Shaping a minibinder against an Hsp20 family protein

The surface covered by this binder consisted of two exposed beta-strand edges and the largely hydrophobic strip between them, bordered by histidines and charged side chains. It belonged to an Hsp20/alpha crystallin family protein from a Bryobacteraceae bacterium. All structures and binding outcomes here were computed, and none was checked by experiment.

Target sequence: MTVFLFSAPRQVAEWSPAVDIYRTVNGWILKFDLAGVRLEDVHVHFGKRCVKLSGVRRDSMLEDFCTHYSMEITYSRFERTVDLPEDLDAVKSRLEYQDGILLVRITRREEKTNE

Starting binder, 64 residues: QPKISFEIFFEKGKDQTIKPKPQLPLSLRVIKDENGNTLLEVKDKNGKIYIYDKNSKLIEVIDQ

Here is the predicted structure of the unmutated complex.
């Protein structure tokens, strides 16, 4: 008799979404490729100097009476941490999701000159 | 035209308003209410939860 003792499986991120990072005059834009991801399955974390994206991409397209021939799309948990060269120091953010693209716009605090 | 969009204002050091603002670091997720409406849930460093509607209007603050 063989008994396997194991803890509950931890879900491991098997996919790291691609990201483009734009420096703007007053902050940053992060553009994540989340093709096929539902926004309700996305979590966004703003840290001191980073933005972390996590969630799951679900395979919602099922077809009866077929077999897998060639499978390249990963339907699993995903995670991407974007480290920035400076503190976010954000005063606002705008999130937009359309066509599998998540845009995260970050506006940093502006320091006024002498008054 | 974007399908879903949210704008969130964070705590500012010198322009203090009466409206509550979440403090960094924070976490965001999109949720649905019991009627299926899309809302944004923001949880800040102090454990406070801010709920915004689809027009980015703060509709609830849950102090935990």
């Amino acid at each position: 008799m063989t008994v396997f003792l194991f803890s509950a499986p931890r879900q491991v991120a098997e996919w790291s979404p691609a990201v483009d990072i734009y420096r703007t005059v007053n902050g940053w834009i992060l553009k994540f490729d989340l093709a096929g991801v539902r926004l309700e399955d996305v979590h966004v974390h703003f840290g001191k100097r980073c933005v972390k994206l996590s969630g799951v991409r679900r395979d919602s397209m099922l077809e009866d009476f077929c077999t897998h021939y060639s499978m390249e799309i990963t339907y699993s948990r995903f995670e991407r941490t974007v480290d920035l060269p400076e503190d976010l120091d954000a005063v606002k953010s705008r999130l937009e999701y359309q066509d599998g693209i998540l845009l995260v716009r970050i506006t940093r605090r502006e320091e006024k000159t002498n008054e | 035209q974007p399908k879903i969009s949210f704008e969130i204002f964070f705590e500012k050091g010198k322009d203090q308003t009466i409206k509550p603002k979440p403090q960094l670091p924070l976490s965001l997720r999109v949720i649905k209410d019991e009627n299926g409406n899309t809302l944004l849930e923001v949880k800040d460093k102090n454990g406070k939860i801010y709920i915004y509607d689809k027009n980015s209007k703060l509709i609830e603050v849950i102090d935990q």

The binder paired one strand with each edge. Its first strand, I4 to F10, made backbone hydrogen bonds with target Y97, L95, S93 and V91, while its second, L26 to V30, did so with target F46 and V44. Each step applied substitutions to the current lead, the best design so far, and was judged against it.

Step 1. F10->L + S27->H was predicted to weaken binding greatly. Binder F10 had nestled against target F46 and the stretch from A90 to S93, while binder S27 had hydrogen-bonded to target H45. The variant could not be placed reliably on the target. Leucine may have been too small to replace the ring, but the histidine could also have been responsible.

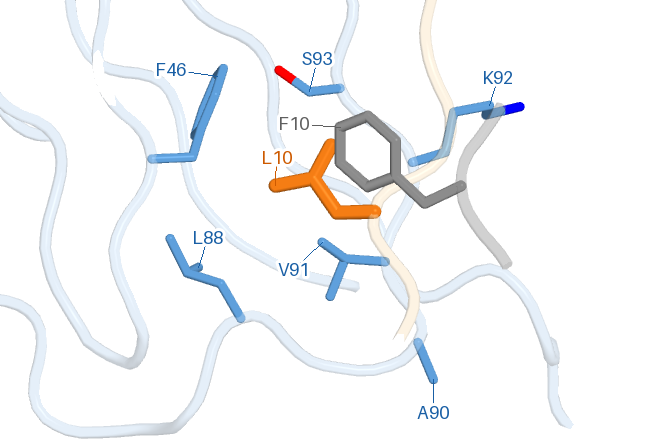
F10->L beside target F46 and A90 to S93, with the old side chain in gray, the new one in orange and target residues in blue. These views use one predicted model apiece and draw its polar contacts as dashes; the text counts only contacts that most of the models share.

Step 2. P2->D + K12->E + L24->D + L26->Q was inferior by the score. Both leucines had rested on target F46, with binder L24 also reaching target A90. Their polar replacements lost this packing, although position 26 kept its backbone bond to target F46. Stripping hydrophobic cover from an aromatic ring was a plausible cost, since positions 2 and 12 had little contact before or after.

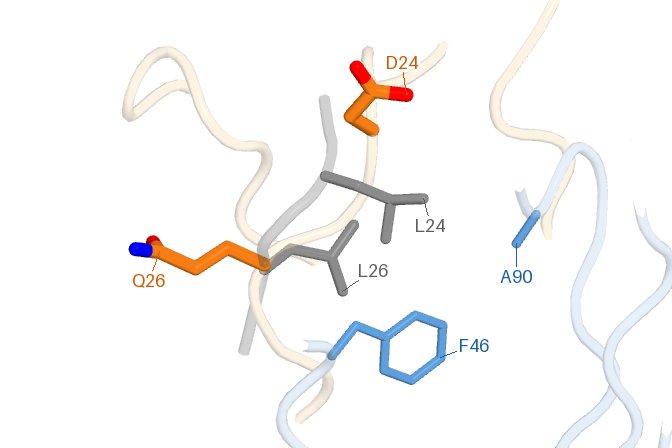
L26->Q and L24->D near target F46 and A90.

Step 3. Q1->G + K12->D + L26->A + S27->T had a large positive predicted effect, and the variant became the current lead. Threonine kept serine's hydrogen bond to target H45 and, with one more methyl group, also leaned on target H43. Alanine gave up packing on target F46 but preserved the backbone bonds. The backbone of binder G1 bonded to target D99 as well as Q98, and binder D12 touched target A90, where lysine had lacked a steady partner. No single substitution could be credited with the gain.

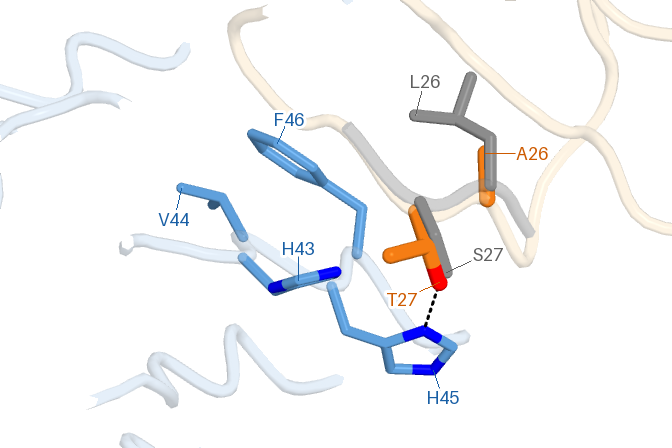
L26->A and S27->T along target H43 to F46.

Step 4. S5->T + Q16->K was superior by the score, so both substitutions joined the current lead. Binder S5 had only grazed the target, whereas T5 settled against target R94 and E96, and binder E7 gained a salt bridge to target R94. Position 16 had no lasting contact in either form. Threonine, whose branched side chain suits beta strands, was the likelier contributor, though it was not tested alone.

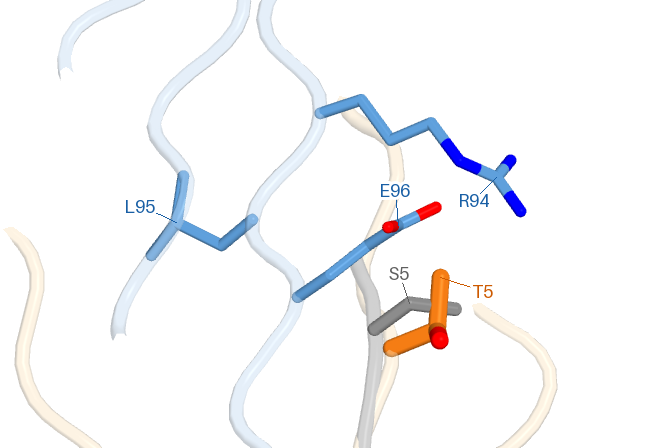
S5->T opposite target R94, L95 and E96.

Step 5. For F6->L + R29->E, the predicted effect was strongly negative. Leucine retained the backbone pairing with target L95, and glutamate stayed against target H43 while adding a hydrogen bond to it. These contacts did not explain the drop.

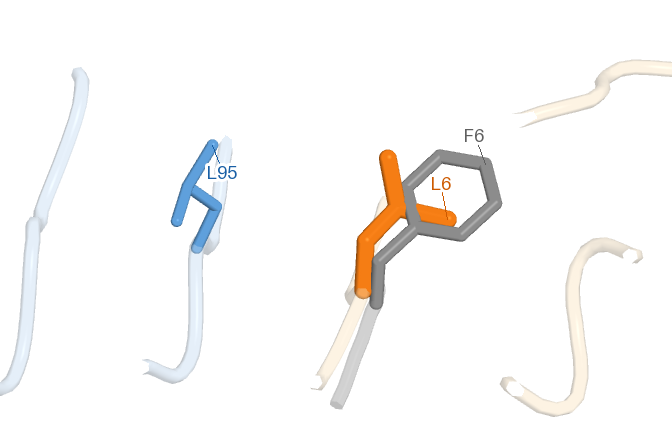
F6->L next to target L95.

Step 6. T5->H + T27->Y was far inferior by the score. Histidine held on to target E96 but lost target R94. Tyrosine lay against target H45, giving up both the hydrogen bond to it and the contact with target H43. Each compact threonine had engaged two target side chains, a fit the larger rings apparently could not reproduce.

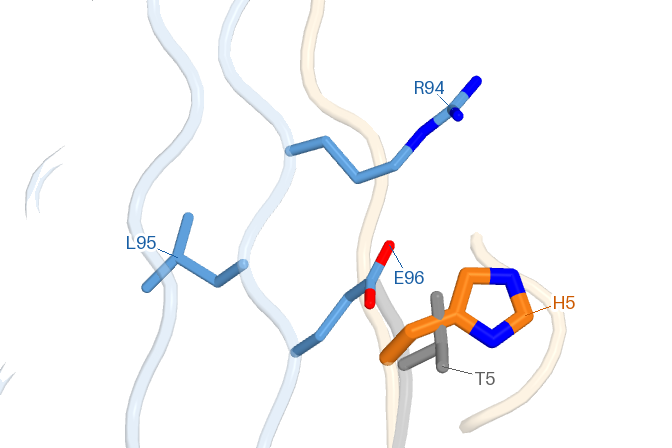
T5->H facing target R94, L95 and E96.

Step 7. F10->W + A26->V was predicted to weaken binding. Tryptophan kept all of phenylalanine's partners and added a hydrogen bond to target S93, and valine added packing on target F46. Binder L24, however, lost touch with target A90. The extra bulk may have crowded this corner, but the contacts offered no firm explanation.

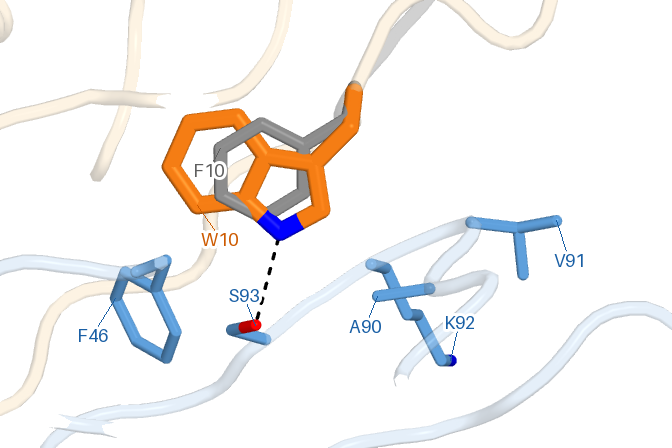
F10->W among target F46 and A90 to S93.

Step 8. K3->T + K14->W had a negative predicted effect. Threonine remained against target Q98 and gained a hydrogen bond there. Tryptophan lay on target R109, replacing a lysine that had put like charges close together. Both changes looked chemically reasonable, leaving the result unexplained.

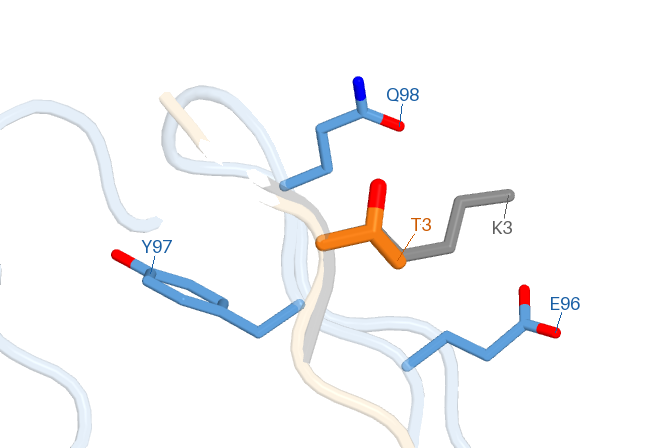
K3->T near target E96, Y97 and Q98.

Step 9. T5->Y + F6->T + F9->A + D12->V was predicted to weaken binding sharply. Positions 5 and 6 kept their partners, but position 9 traded target K92 for R109, and position 12 left target V91. Binder G1 also lost its hydrogen bonds, and binder E7 its salt bridge to target R94. The damage may have been spread along the whole first strand and its flanking loops.

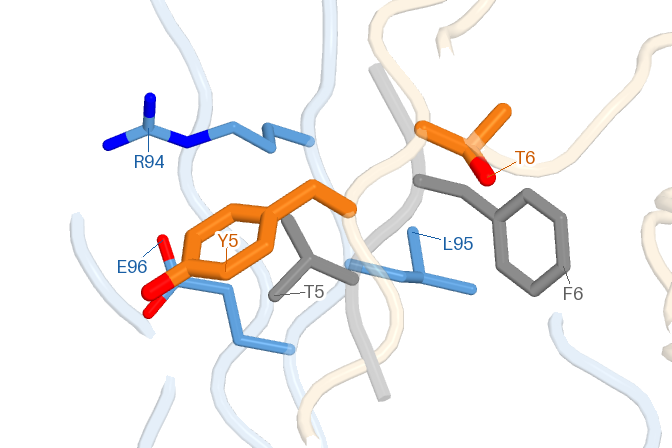
T5->Y and F6->T along target R94 to E96.

Step 10. By the score, D12->Y + P25->V was far inferior. Tyrosine contacted target D89 in place of V91, and valine pressed on target H45, F46 and G47, which proline had only brushed. Meanwhile binder F10 lost target A90 and K92, and the salt bridge from binder E7 to target R94 broke. The new loop contacts may have come at the first strand's expense.

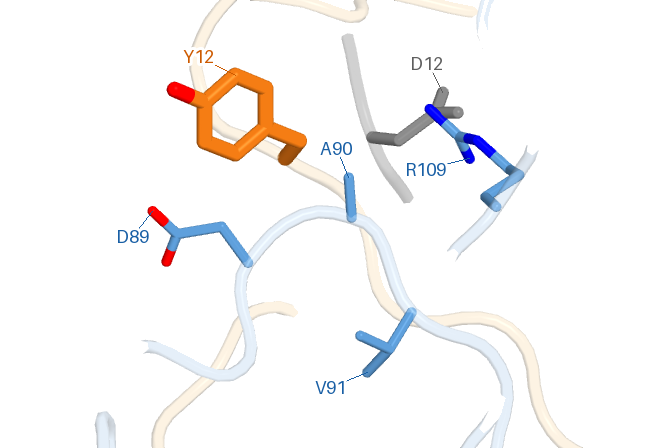
D12->Y near target D89, A90, V91 and R109.

Step 11. P2->D + I4->T + K14->G + P22->I had a strongly negative predicted effect. Threonine kept isoleucine's contacts with target L39 and Y97, but brought a polar group to a hydrophobic spot. Glycine removed the like-charge pairing with target R109, while binder F10 again lost target A90 and K92. Replacing two prolines and adding a glycine might also have loosened the binder's loops.

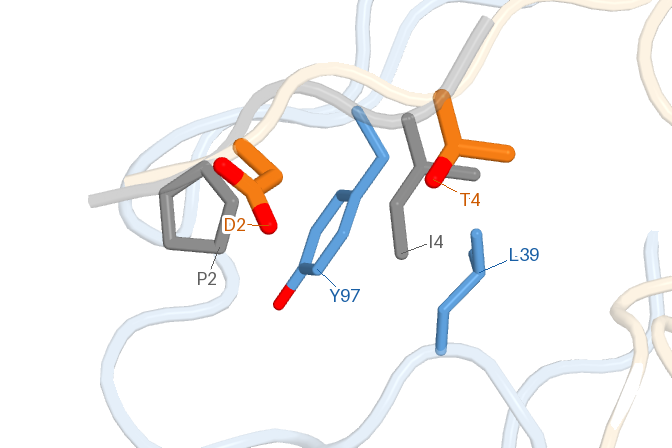
I4->T and P2->D with target L39 and Y97.

Step 12. P2->Y + T5->L was predicted to weaken binding substantially. Tyrosine reached target E96, Q98 and L103, much more than proline had managed. Leucine, though, lost threonine's grip on target R94 and only skimmed E96, and binder F10 slipped from target A90 and K92. Extra contact near the terminus seemed a poor trade for these losses.

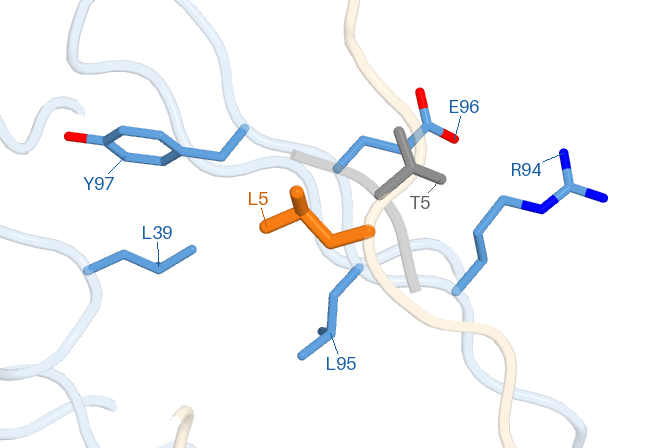
T5->L beside target L39 and R94 to Y97.

Step 13. P25->N + A26->Q + L28->K + N46->D was far inferior by the score. Binder L28 had sat against target F46 and L95, so lysine would have brought a charge into the hydrophobic strip. That was a likely cause, but with four substitutions and no dependable model of the complex, it remained an inference.

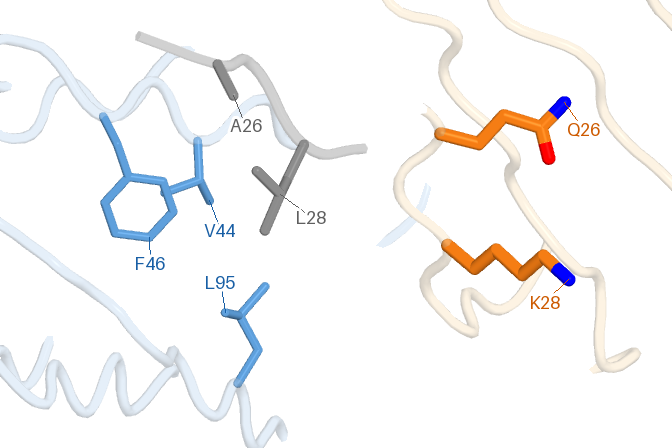
L28->K and A26->Q, overlaid on the earlier design's pose, near target V44, F46 and L95.

Step 14. G1->Q + D12->E + P25->N + R29->H left predicted binding about the same, and the current lead was kept. Glutamine lost the bond to target D99, and glutamate preserved the contact with target V91. Asparagine bonded to the backbone of target K48, and histidine to target H43 and the backbone of E40. These positions seemed to tolerate polar alternatives, although gains and losses could have cancelled.

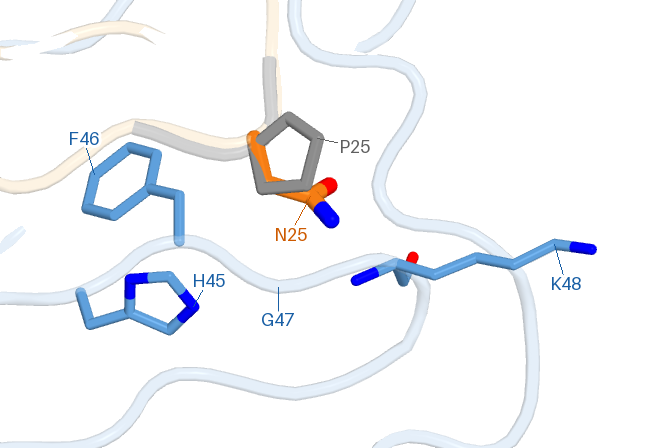
P25->N alongside target H45 to K48.

Step 15. The predicted effect of T27->Q + L28->A was strongly negative. Binder T27 had engaged target H43 and H45, and binder L28 had covered target F46 and L95. With both replaced, no trustworthy binding arrangement emerged, and this step could not show which loss mattered more.

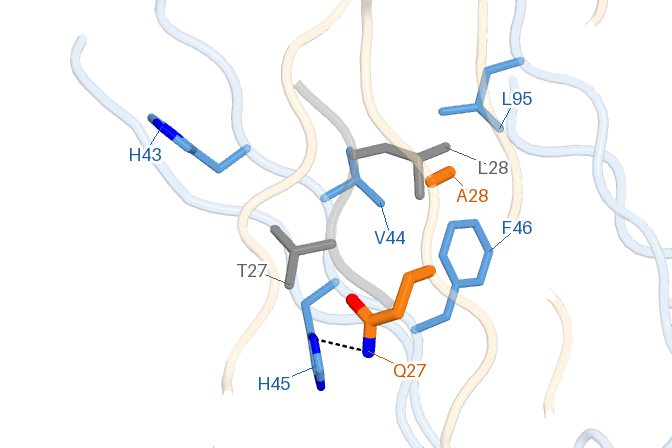
L28->A and T27->Q by target H43 to F46 and L95.

Step 16. I4->Y + I8->Y + F10->Q + L28->I was predicted to weaken binding greatly. All four original residues had made backbone bonds to the target, and binder I4, F10 and L28 had between them covered target L39, F46 and L95. The variant's placement was uncertain. Two bulky tyrosines and the loss of the ring at position 10 may have spoiled the fit.

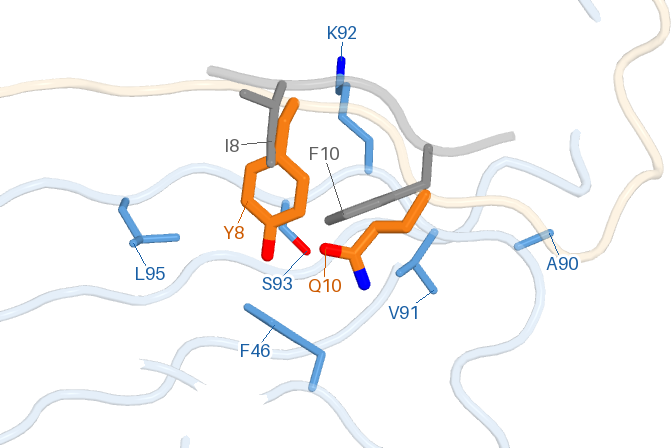
F10->Q and I8->Y near target F46, A90 to S93 and L95.

Step 17. K3->L + I8->D + F10->D + V30->K proved far inferior by the score. Three hydrophobic residues became charged, including binder F10 beside target F46 and binder V30 beside target L39. No reliable complex was predicted, plausibly because charged groups are costly to move from water onto a nonpolar surface.

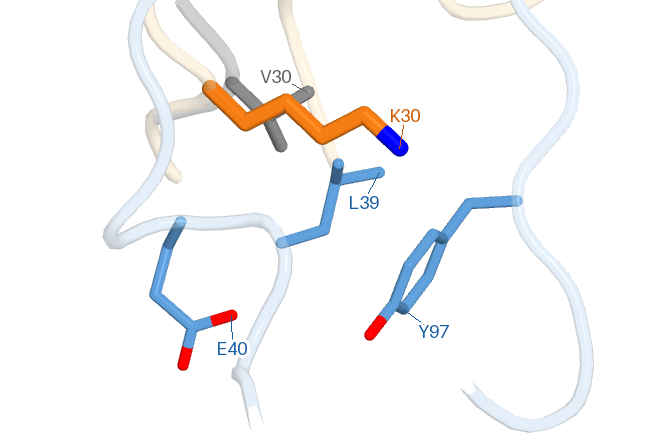
V30->K, overlaid on the earlier design's pose, near target L39, E40 and Y97.

Step 18. T5->S + L28->A was roughly neutral by the score and was not carried forward. Serine hydrogen-bonded to target R94 and stayed against E96. Alanine lost the packing on target F46 and L95 but kept the backbone bond to target V44. Leucine was therefore dispensable in this setting, which suggested that the drop in step 15 arose from T27->Q or from the combination.

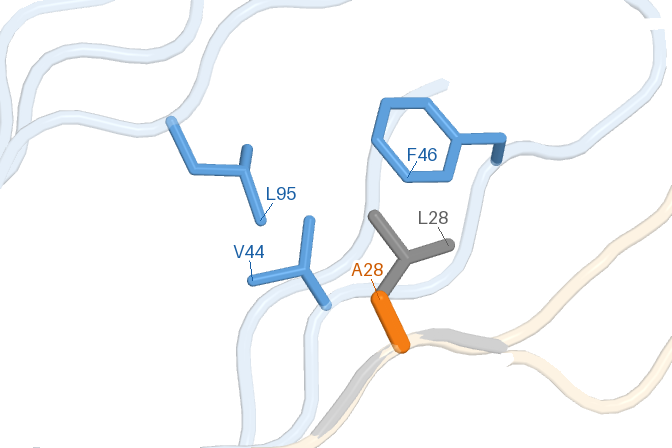
L28->A facing target V44, F46 and L95.

Step 19. A26->L + T27->D had a large negative predicted effect. Leucine regained its original packing on target F46. Aspartate kept a hydrogen bond to target H45 but lost target H43, and binder E7 lost its salt bridge to target R94. Aspartate's poor fit to beta strands may have contributed, although a cost from the larger residue at position 26 could not be excluded.

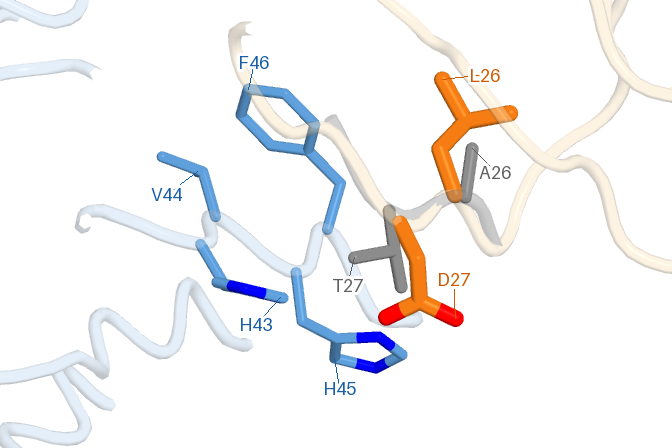
A26->L and T27->D along target H43 to F46.

The best design overall came from step 4. It carried Q1->G + S5->T + K12->D + Q16->K + L26->A + S27->T, had a confidently modelled interface, and was far superior to the start by the score.

Final sequence: GPKITFEIFFEDGKDKTIKPKPQLPATLRVIKDENGNTLLEVKDKNGKIYIYDKNSKLIEVIDQ

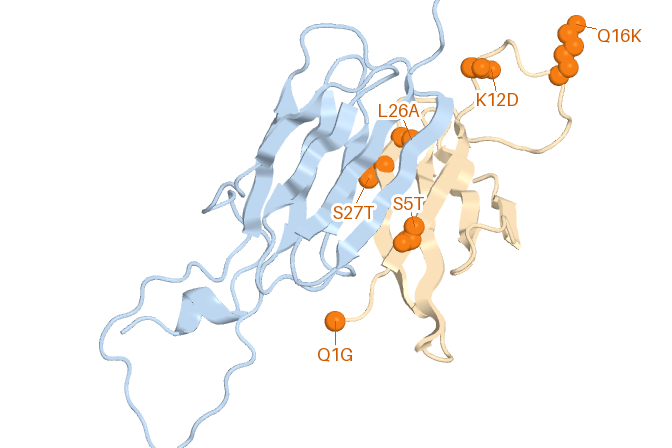
The whole final complex, with the target in pale blue, the binder in pale orange and side chains that differ from the start as orange spheres.

The predictions favored a binder that paired with both target strand edges, through binder positions 4, 6, 8 and 10 on one side and 26 and 28 on the other. They favored keeping binder I4, F6, I8, F10, L24 and V30 hydrophobic. Every variant that replaced F10 fared worse, although each carried other substitutions too. Binder position 28 accepted leucine or, in one setting, alanine, and alanine sufficed at 26.

Beside the target's polar side chains, the predictions favored small hydroxyl-bearing residues: threonine at binder position 27, against target H43 and H45, and threonine or perhaps serine at position 5, against target R94 and E96. Binder E7 complemented target K92 and R94. The changes to avoid, by these predictions, were charges facing the hydrophobic strip, larger side chains at positions 5, 26 and 27, and new loop contacts that came with a looser fit along the strands.